# Mutations at a Proline-Rich, Acid-Edged Surface of a MarR Family Regulator

The site poses a mixed chemical problem: a greasy surface of leucine, proline and tyrosine, bordered by acidic residues. A binder has to cover the first without mishandling the second. The target is a MarR family transcriptional regulator from Eubacteriales, and the binder is a 74-residue minibinder.

Target sequence: MMRQPYQLNKLISIIHRHGQRFFDRELFEGVKSGQQFFLVRIYENQGISMQELAGLGYFDKGTVTRAVQQLIDKEYILKETDAKDRRLCHLYTTPKALPQVEEVYEVGRHWNEILMDGLTEQEKEQAAKLLGKMAENAYQSIKNKKVY

Starting binder sequence: SSEEEKKEIAEALSKAVIALKQETKKYIKEGNPKVKEGKKKLTELLVAYLKVAGPGTEDSKNLNKQWLEVYEAN

Computed backbone of the complex, before any changes:
């Protein structure tokens, strides 16, 4: 049994699972159950396609479609078919979404404070650096995988 | 036609957005308590405009930037 890899995966899973519960509890009625990821990604990438949003490595296309439709129903997102290619849809946040985006950022900041409790400033900086490198490694392992 | 009707509605909404933006900026300068109501109505008008005109046009992007200036102002 490889104990070191299991310990890292266990700790990351605990942080992620409790983070999901924290966001679901703290976010007001506007966006829940993971919708906050899509809302913020669209806000940061106005005009992103449905395919590009799915390709950020989190969800299958059906899950993305359902989450985006829920955000459209709340008027947080508008979907626009490309003028030249009807198969391509572009996503935009509306002004109505901005308070929700700000709330997601604020709740995320609070979660980071909770995670960093009891750490020195040097330890906080090192944790961010190490976790950032691990996140990039994970991204590159999936993104750079070649298909023969 | 539906396309000509959409264009006329978008033009009317654009004018209303611009007018309400100026009125709300005036409220901000005055410290007028109507600022909150003005910002809310401006948001609603801009969403209506985006639905008709499409959110990806240059005019829509420009109106969003102008709205943001008012949104961030105290």
């Amino acid at each position: 049994m490889m104990r070191q890899p299991y310990q890292l995966n266990k700790l990351i899973s605990i942080i992620h699972r409790h983070g999901q519960r924290f966001f679901d509890r703290e976010l007001f009625e506007g966006v829940k159950s993971g919708q906050q990821f899509f809302l913020v990604r669209i806000y940061e990438n106005q005009g992103i396609s449905m395919q590009e949003l799915a390709g950020l490595g989190y969800f299958d296309k059906g899950t993305v479609t359902r989450a985006v439709q829920q955000l459209i129903d709340k008027e947080y997102i508008l979907k626009e078919t490309d003028a030249k290619d009807r198969r391509l849809c572009h996503l935009y946040t509306t002004p109505k979404a901005l308070p929700q985006v700000e709330e997601v950022y604020e709740v995320g900041r609070h979660w980071n404070e909770i995670l960093m409790d009891g750490l020195t400033e040097q330890e906080k900086e090192q944790a961010a650096k190490l976790l950032g490198k691990m996140a990039e490694n994970a991204y590159q392992s999936i993104k750079n995988k070649k298909v023969y | 036609s539906s396309e000509e009707e959409k264009k006329e509605i978008a033009e009317a909404l654009s004018k209303a957005v611009i007018a309400l933006k100026q009125e709300t900026k005036k409220y901000i300068k005055e410290g007028n308590p109507k600022v909150k109501e003005g910002k809310k109505k401006l948001t609603e008008l801009l969403v209506a405009y985006l639905k008709v005109a499409g959110p990806g046009t240059e005019d829509s992007k420009n109106l969003n930037k102008q709205w943001l200036e008012v949104y961030e102002a105290n």

On the target, L78, Y92, P95, L98 and P99 supply most of the greasy surface, while E75, E80 and E102 supply the negative charge. The starting binder meets them with helix 2 (T43, L46, L50, K51), a loop (P55) and helix 3 (W67, Y71). K51 forms a salt bridge with target E75, and Y71 hydrogen-bonds to target E102.

All structures here are modelled and every effect on binding is computed from them; nothing has been measured. Each mutant is compared with the template, the best design so far, which at first is the starting binder.

## V47T, W67F and Y71E

V47T/W67F/Y71E and predicted binding to the target: downward. In the template, V47 lies lightly against target T94, P95 and K96, W67 covers P95 and L98, and Y71 reaches L98, P99 and E102. In the mutant, T47 rests on T94 and K96, F67 keeps only P95, and E71 keeps only L98. A likely contributor is the negative charge of E71, which suits a site beside target E102 poorly. The template is unchanged.

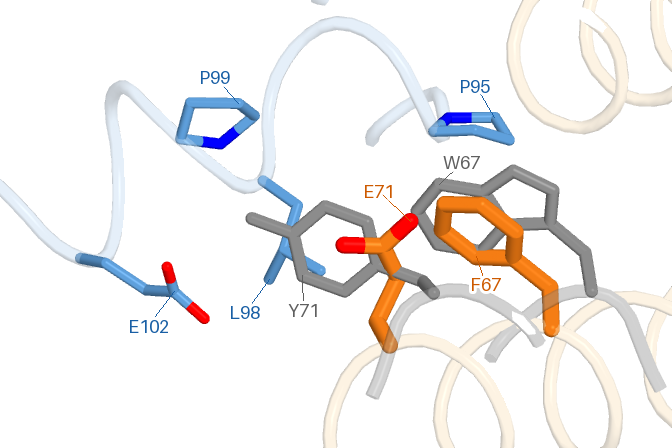
Close-up of Y71E and W67F near target P95, L98, P99 and E102, with the old side chains gray, the new ones orange and the target's residues blue. Dashes in these pictures mark polar contacts in a single prediction; the text goes by what most predictions agree on, which may be fewer bonds.

## V47Q, P55H and G56W

What V47Q/P55H/G56W produces, where the target is concerned, is much weaker predicted binding. In the template, P55 sits against target L78, E80 and Y92, with G56 grazing E80 and Y92 and V47 near P95. The model cannot place the mutant reliably, so its new contacts are unknown. Tryptophan at 56 puts the largest of side chains where glycine has none, which may crowd the loop. The template stays as it was.

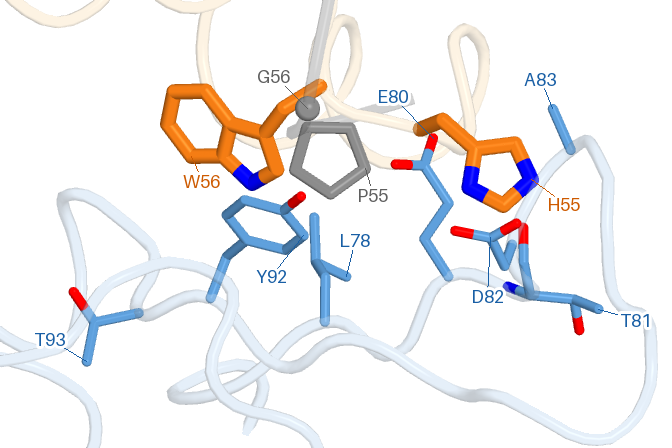
Close-up of G56W and P55H, laid onto the earlier design's pose, near target L78, E80 and Y92.

## N64R and W67F

Annotation for the binder: N64R/W67F makes it bind the target worse, by prediction. N64, on helix 3, only grazes target P95; R64 reaches lightly towards Q46, Y92 and T93 instead. F67 holds P95 but loses L98. Elsewhere, V47 gains P95 and L68 gains L98, while L50 loses P95, K51 loses its packing against E75, and Y71 loses its hydrogen bond to E102. The losses at the acidic residues may outweigh the greasy gains. The template is not replaced.

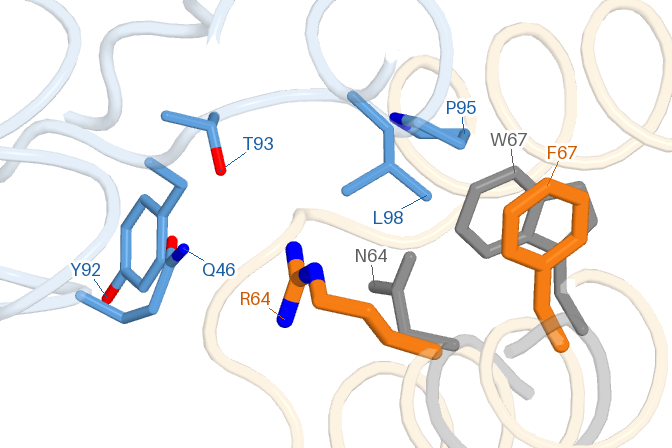
Close-up of W67F and N64R near target Q46, Y92, T93, P95 and L98.

## K21M and W67F

K21M/W67F and predicted binding to the target: upward. K21, on helix 1, has no steady contact with the target, and neither does M21. At position 67, phenylalanine covers both P95 and L98, just as tryptophan did. The smaller aromatic ring therefore suffices here, but the contacts do not explain the gain, and neither mutation can be credited alone. Both are carried forward, and this double mutant becomes the template.

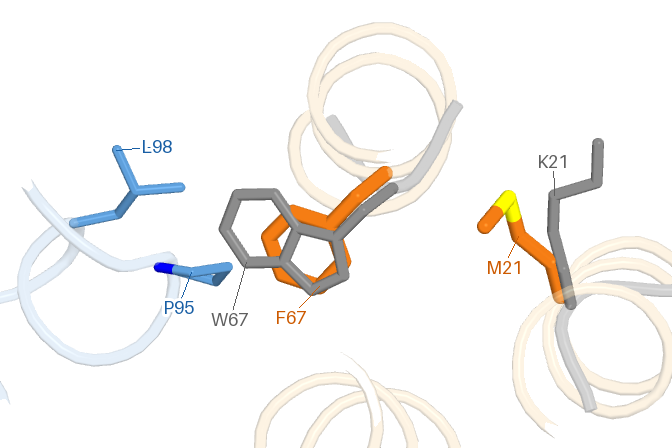
Close-up of W67F and K21M, with target P95 and L98.

## L50D and P55V

What L50D/P55V produces, where the target is concerned, is much weaker predicted binding. In the template, L50 packs against target P95 from helix 2, and P55 covers L78, E80 and Y92 from the loop. No trustworthy placement emerges for the mutant. A charged aspartate is a plausible misfit against a greasy proline, though P55V changes at the same time and its share is unknown. The template remains in place.

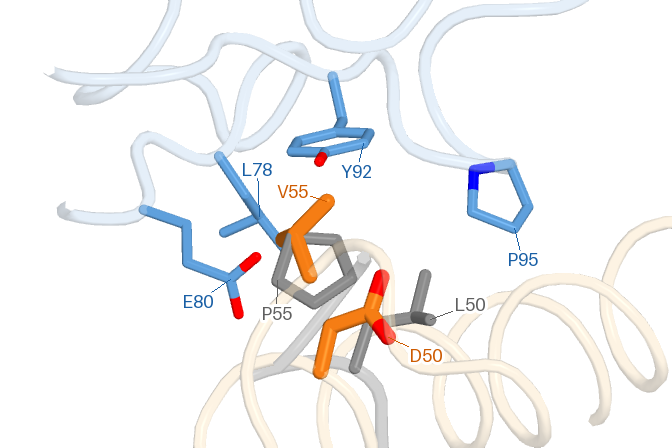
Close-up of P55V and L50D, laid onto the earlier design's pose, near target L78, E80, Y92 and P95.

## L50N and G56M

Annotation for the binder: L50N/G56M makes it bind the target much worse, by prediction. L50 again starts against target P95, while the backbone of G56 hydrogen-bonds to target E80. The mutant's pose is too uncertain to show what replaces either contact. Asparagine carries no charge but is still polar, so it probably suits the proline less well than leucine does. The effect of G56M cannot be separated from it. The template is kept.

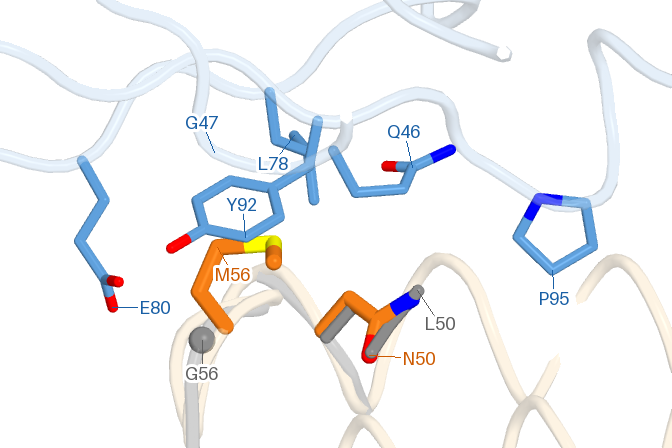
Close-up of G56M and L50N, laid onto the earlier design's pose, near target Q46, G47, L78, E80, Y92 and P95.

## T43S, V47P and L68F

T43S/V47P/L68F and predicted binding to the target: sharply downward. In the template, T43 packs against target P95 and K96, V47 lies lightly by the same stretch, and L68 covers L98 from helix 3. The model settles on no dependable arrangement for the mutant. Proline fits poorly within a helix, so V47P may disturb helix 2 itself, but three changes together leave the cause open. The template does not change.

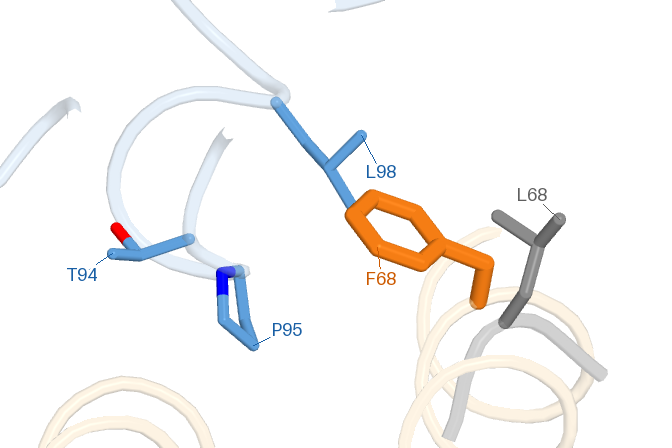
Close-up of L68F, laid onto the earlier design's pose, near target T94, P95 and L98.

## N32D and L46I

What N32D/L46I produces, where the target is concerned, is essentially unaltered predicted binding. Position 32 lies in a loop away from the target and makes no steady contact before or after. On helix 2, I46 packs against target P95 just as L46 did, and L50 shifts from P95 to L78. Leucine and isoleucine are equally greasy and equal in size, which probably explains the tolerance. With no gain, neither mutation is carried forward.

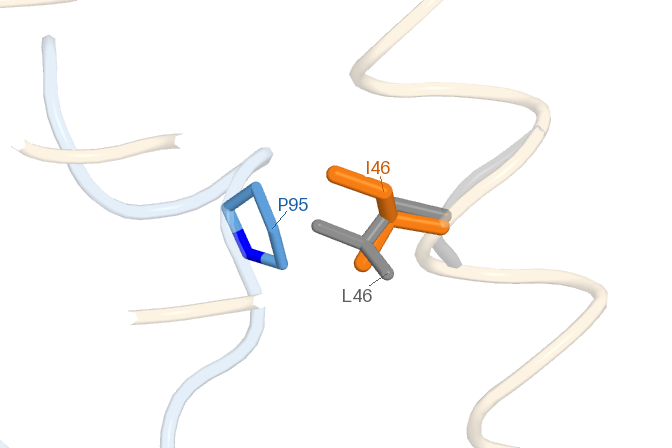
Close-up of L46I beside target P95.

## T43A, L46T and Y71A

Annotation for the binder: T43A/L46T/Y71A makes it bind the target much worse, by prediction. The template has T43 on target P95 and K96, L46 on P95, and Y71 on L98 and E102 with a hydrogen bond to E102. The mutant cannot be positioned with confidence. Alanine at 71 has neither the ring nor the hydroxyl of tyrosine, a likely loss, although the other two mutations may matter as much. The template holds.

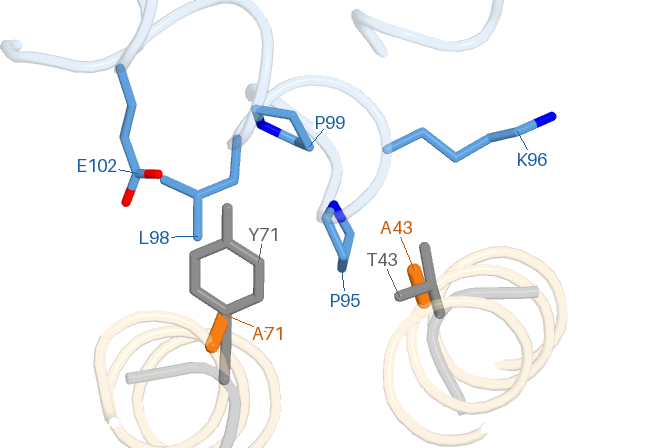
Close-up of Y71A and T43A near target P95, K96, L98, P99 and E102.

## P55A, G56V and L68F

P55A/G56V/L68F and predicted binding to the target: sharply downward. These positions give the template its cover over target L78, E80 and Y92 (P55), a backbone hydrogen bond to E80 (G56) and packing on L98 (L68). What the mutant does instead is unclear, as its modelled pose is unreliable. Valine adds bulk at a glycine, a possible source of strain in the loop, but no single mutation is isolated. The template is retained.

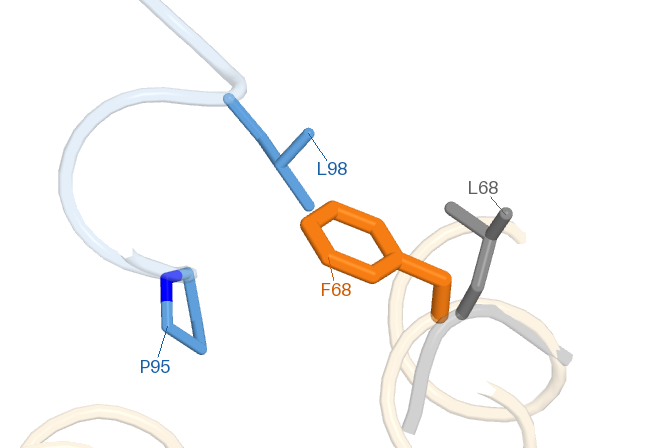
Close-up of L68F, laid onto the earlier design's pose, near target P95 and L98.

## L46F and K51L

What L46F/K51L produces, where the target is concerned, is much weaker predicted binding. L46 packs on target P95, and K51 packs on E75 and L78 while forming a salt bridge with E75. The mutant's contacts cannot be read with any confidence. Leucine has no charge, so K51L cannot keep that salt bridge, which is a probable part of the cost; the larger ring of F46 may add to it. The template stands.

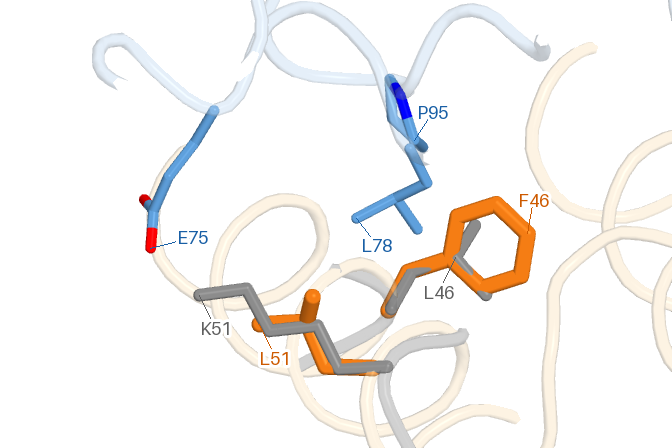
Close-up of K51L and L46F, laid onto the earlier design's pose, near target E75, L78 and P95.

## T43I, L46V and G54E

Annotation for the binder: T43I/L46V/G54E makes it bind the target much worse, by prediction. T43 and L46 both meet target P95, T43 also meets K96, and G54 lies lightly against E80. No clear pose is available for the mutant. G54E places a side chain where glycine has none, and a negative one near the acidic E80, which is a plausible clash of charge. T43I and L46V remain possible contributors. The template is untouched.

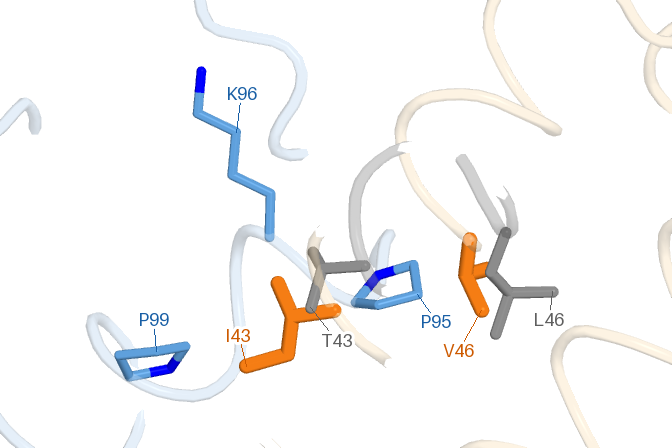
Close-up of T43I and L46V near target P95, K96 and P99.

## G56Y and F67V

G56Y/F67V and predicted binding to the target: sharply downward. The template's G56 hydrogen-bonds to target E80 through its backbone, and F67 covers P95 and L98. The model leaves the mutant's placement unresolved. Valine is greasy but smaller than phenylalanine and lacks its ring, so it probably covers less of P95 and L98. Tyrosine at 56 changes the loop in the same step, and the two effects cannot be told apart. The template carries on.

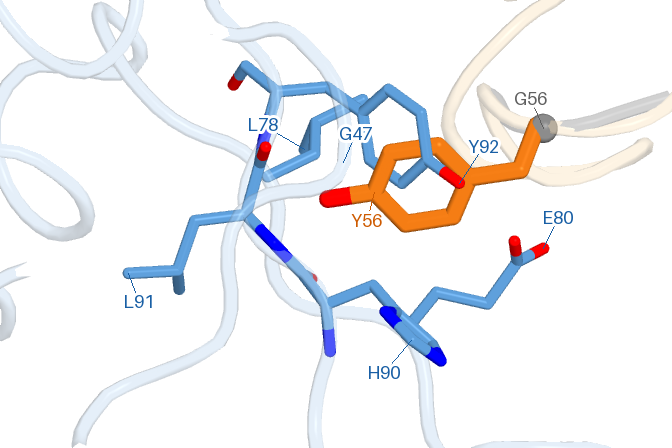
Close-up of G56Y, laid onto the earlier design's pose, near target G47, L78, E80, H90, L91 and Y92.

## P55I and L68K

What P55I/L68K produces, where the target is concerned, is much weaker predicted binding. P55 covers target L78, E80 and Y92, and L68 packs on L98. The mutant yields no pose firm enough to compare. Lysine at 68 sets a positive charge against a greasy leucine, a likely mismatch. Isoleucine at 55 is greasy, yet it comes with the same large drop, and its own effect stays unknown. The template is the same as before.

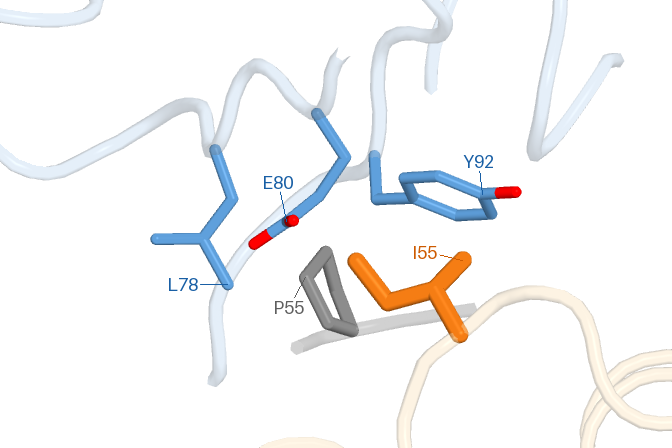
Close-up of P55I near target L78, E80 and Y92.

## T43V and G56I

Annotation for the binder: T43V/G56I makes it bind the target much worse, by prediction. Valine is close to threonine in size but lacks the hydroxyl; T43 packs on target P95 and K96 in the template. G56 supplies the backbone hydrogen bond to E80. The mutant's own contacts are too poorly defined to interpret. Isoleucine's bulk at a glycine may be a problem, though T43V is not cleared. The template persists.

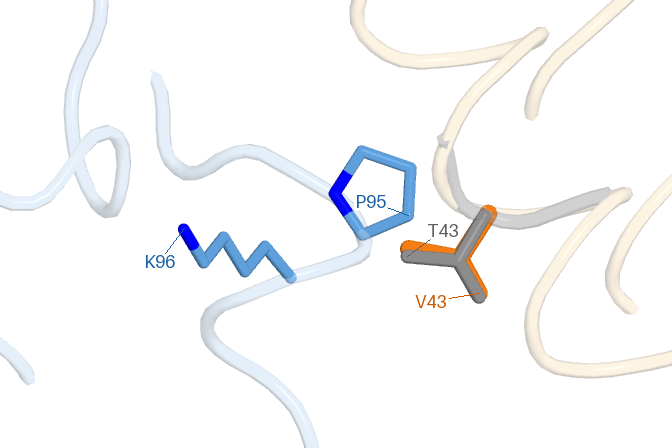
Close-up of T43V, laid onto the earlier design's pose, near target P95 and K96.

## K61Q, L63Y and E72L

K61Q/L63Y/E72L and predicted binding to the target: upward. All three positions lie on helix 3, and none has a steady contact with the target before or after mutation. The visible change is elsewhere: L50, on helix 2, gains packing on target L78 and T94. How the mutations lead to that is not shown by the contacts, and no one of them can be singled out. All three join K21M and W67F in the new template.

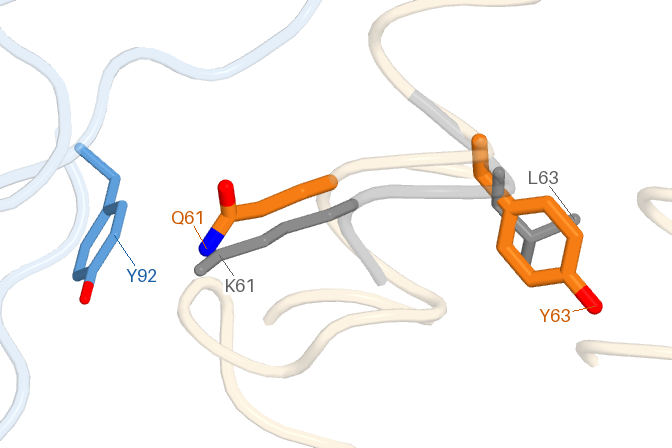
Close-up of K61Q and L63Y, with target Y92.

## V47T, L50M and Y71E

What V47T/L50M/Y71E produces, where the target is concerned, is weaker predicted binding. T47 packs on target T94 and K96, where V47 had only light contact. M50 keeps L78 but trades T94 for P95. E71 keeps L98 and loses P99 and E102, including the hydrogen bond. Q61 gains Y92, while K51 loses its packing on E75. As before, a glutamate beside the acidic E102 is a likely liability. The template is unaltered.

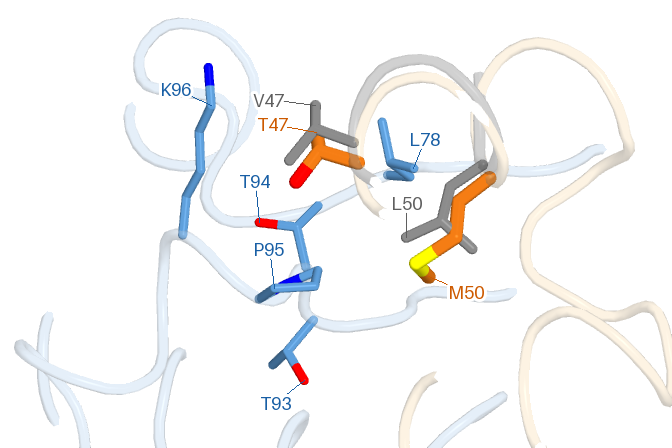
Close-up of L50M and V47T near target L78, T93, T94, P95 and K96.

## L50P, G56F and Y71L

Annotation for the binder: L50P/G56F/Y71L makes it bind the target much worse, by prediction. The template sets L50 on target L78 and T94, the G56 backbone on E80, and Y71 on L98, P99 and E102. The mutant has no pose that can be trusted. Proline inside helix 2 is a probable disruption, while Y71L also gives up the hydroxyl and G56F adds a bulky ring. Their shares are inseparable. The template survives.

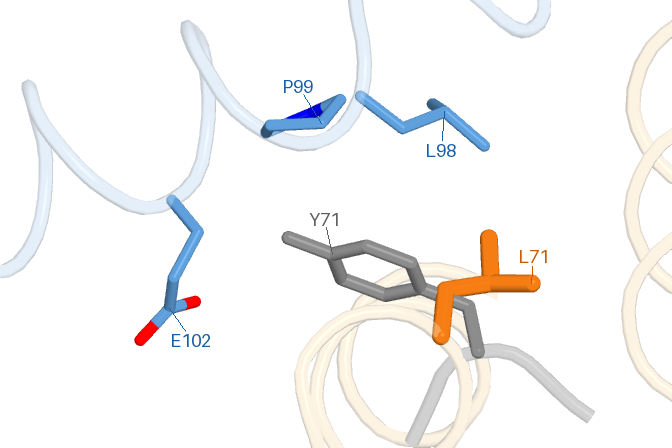
Close-up of Y71L near target L98, P99 and E102.

## L50I and G54A

L50I/G54A and predicted binding to the target: sharply downward. L50 packs on target L78 and T94, and G54 lies lightly against E80. The mutant's arrangement cannot be modelled reliably. Both mutations look mild, since isoleucine matches leucine in size and greasiness and alanine adds only a methyl group. The contacts do not explain so large a drop. The template remains, with K21M, K61Q, L63Y, W67F and E72L.

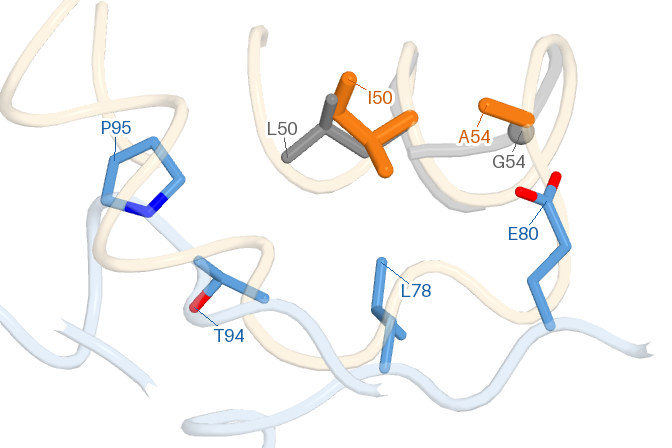
Close-up of L50I and G54A, laid onto the earlier design's pose, near target L78, E80, T94 and P95.

## The best design

The best predicted design is the starting binder with those five mutations. Only F67 among them touches the target steadily.

Final binder sequence: SSEEEKKEIAEALSKAVIALMQETKKYIKEGNPKVKEGKKKLTELLVAYLKVAGPGTEDSQNYNKQFLEVYLAN

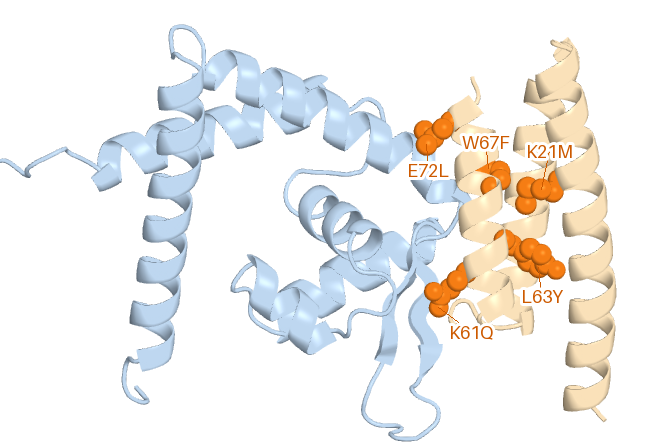
The whole final complex, with the target pale blue, the binder pale orange and the side chains that differ from the start shown as orange spheres.

## What this target wants from a binder

The predictions favor a greasy helix 2 facing target L78, T94 and P95. Leucine serves at 46 and 50; isoleucine is tolerated at 46, but not evidently at 50. Threonine at 43 is best left alone, as serine, alanine, valine and isoleucine all appear in much weaker mutants. Lysine at 51 answers the charge of target E75.

In the loop, they favor proline at 55 and glycine at 54 and 56. Every replacement there accompanies a large drop, though always alongside another mutation.

On helix 3, they favor an aromatic residue at 67 over P95 and L98, leucine at 68 on L98, and tyrosine at 71, which joins greasy contact to a hydrogen bond with E102. Glutamate at 71 is best avoided: it appears in two weaker mutants, each time with V47T.

Both predicted gains include mutations away from the interface, so such positions deserve attention even when contacts cannot say why. Because every mutant combines changes, these preferences remain provisional until single mutations are tested.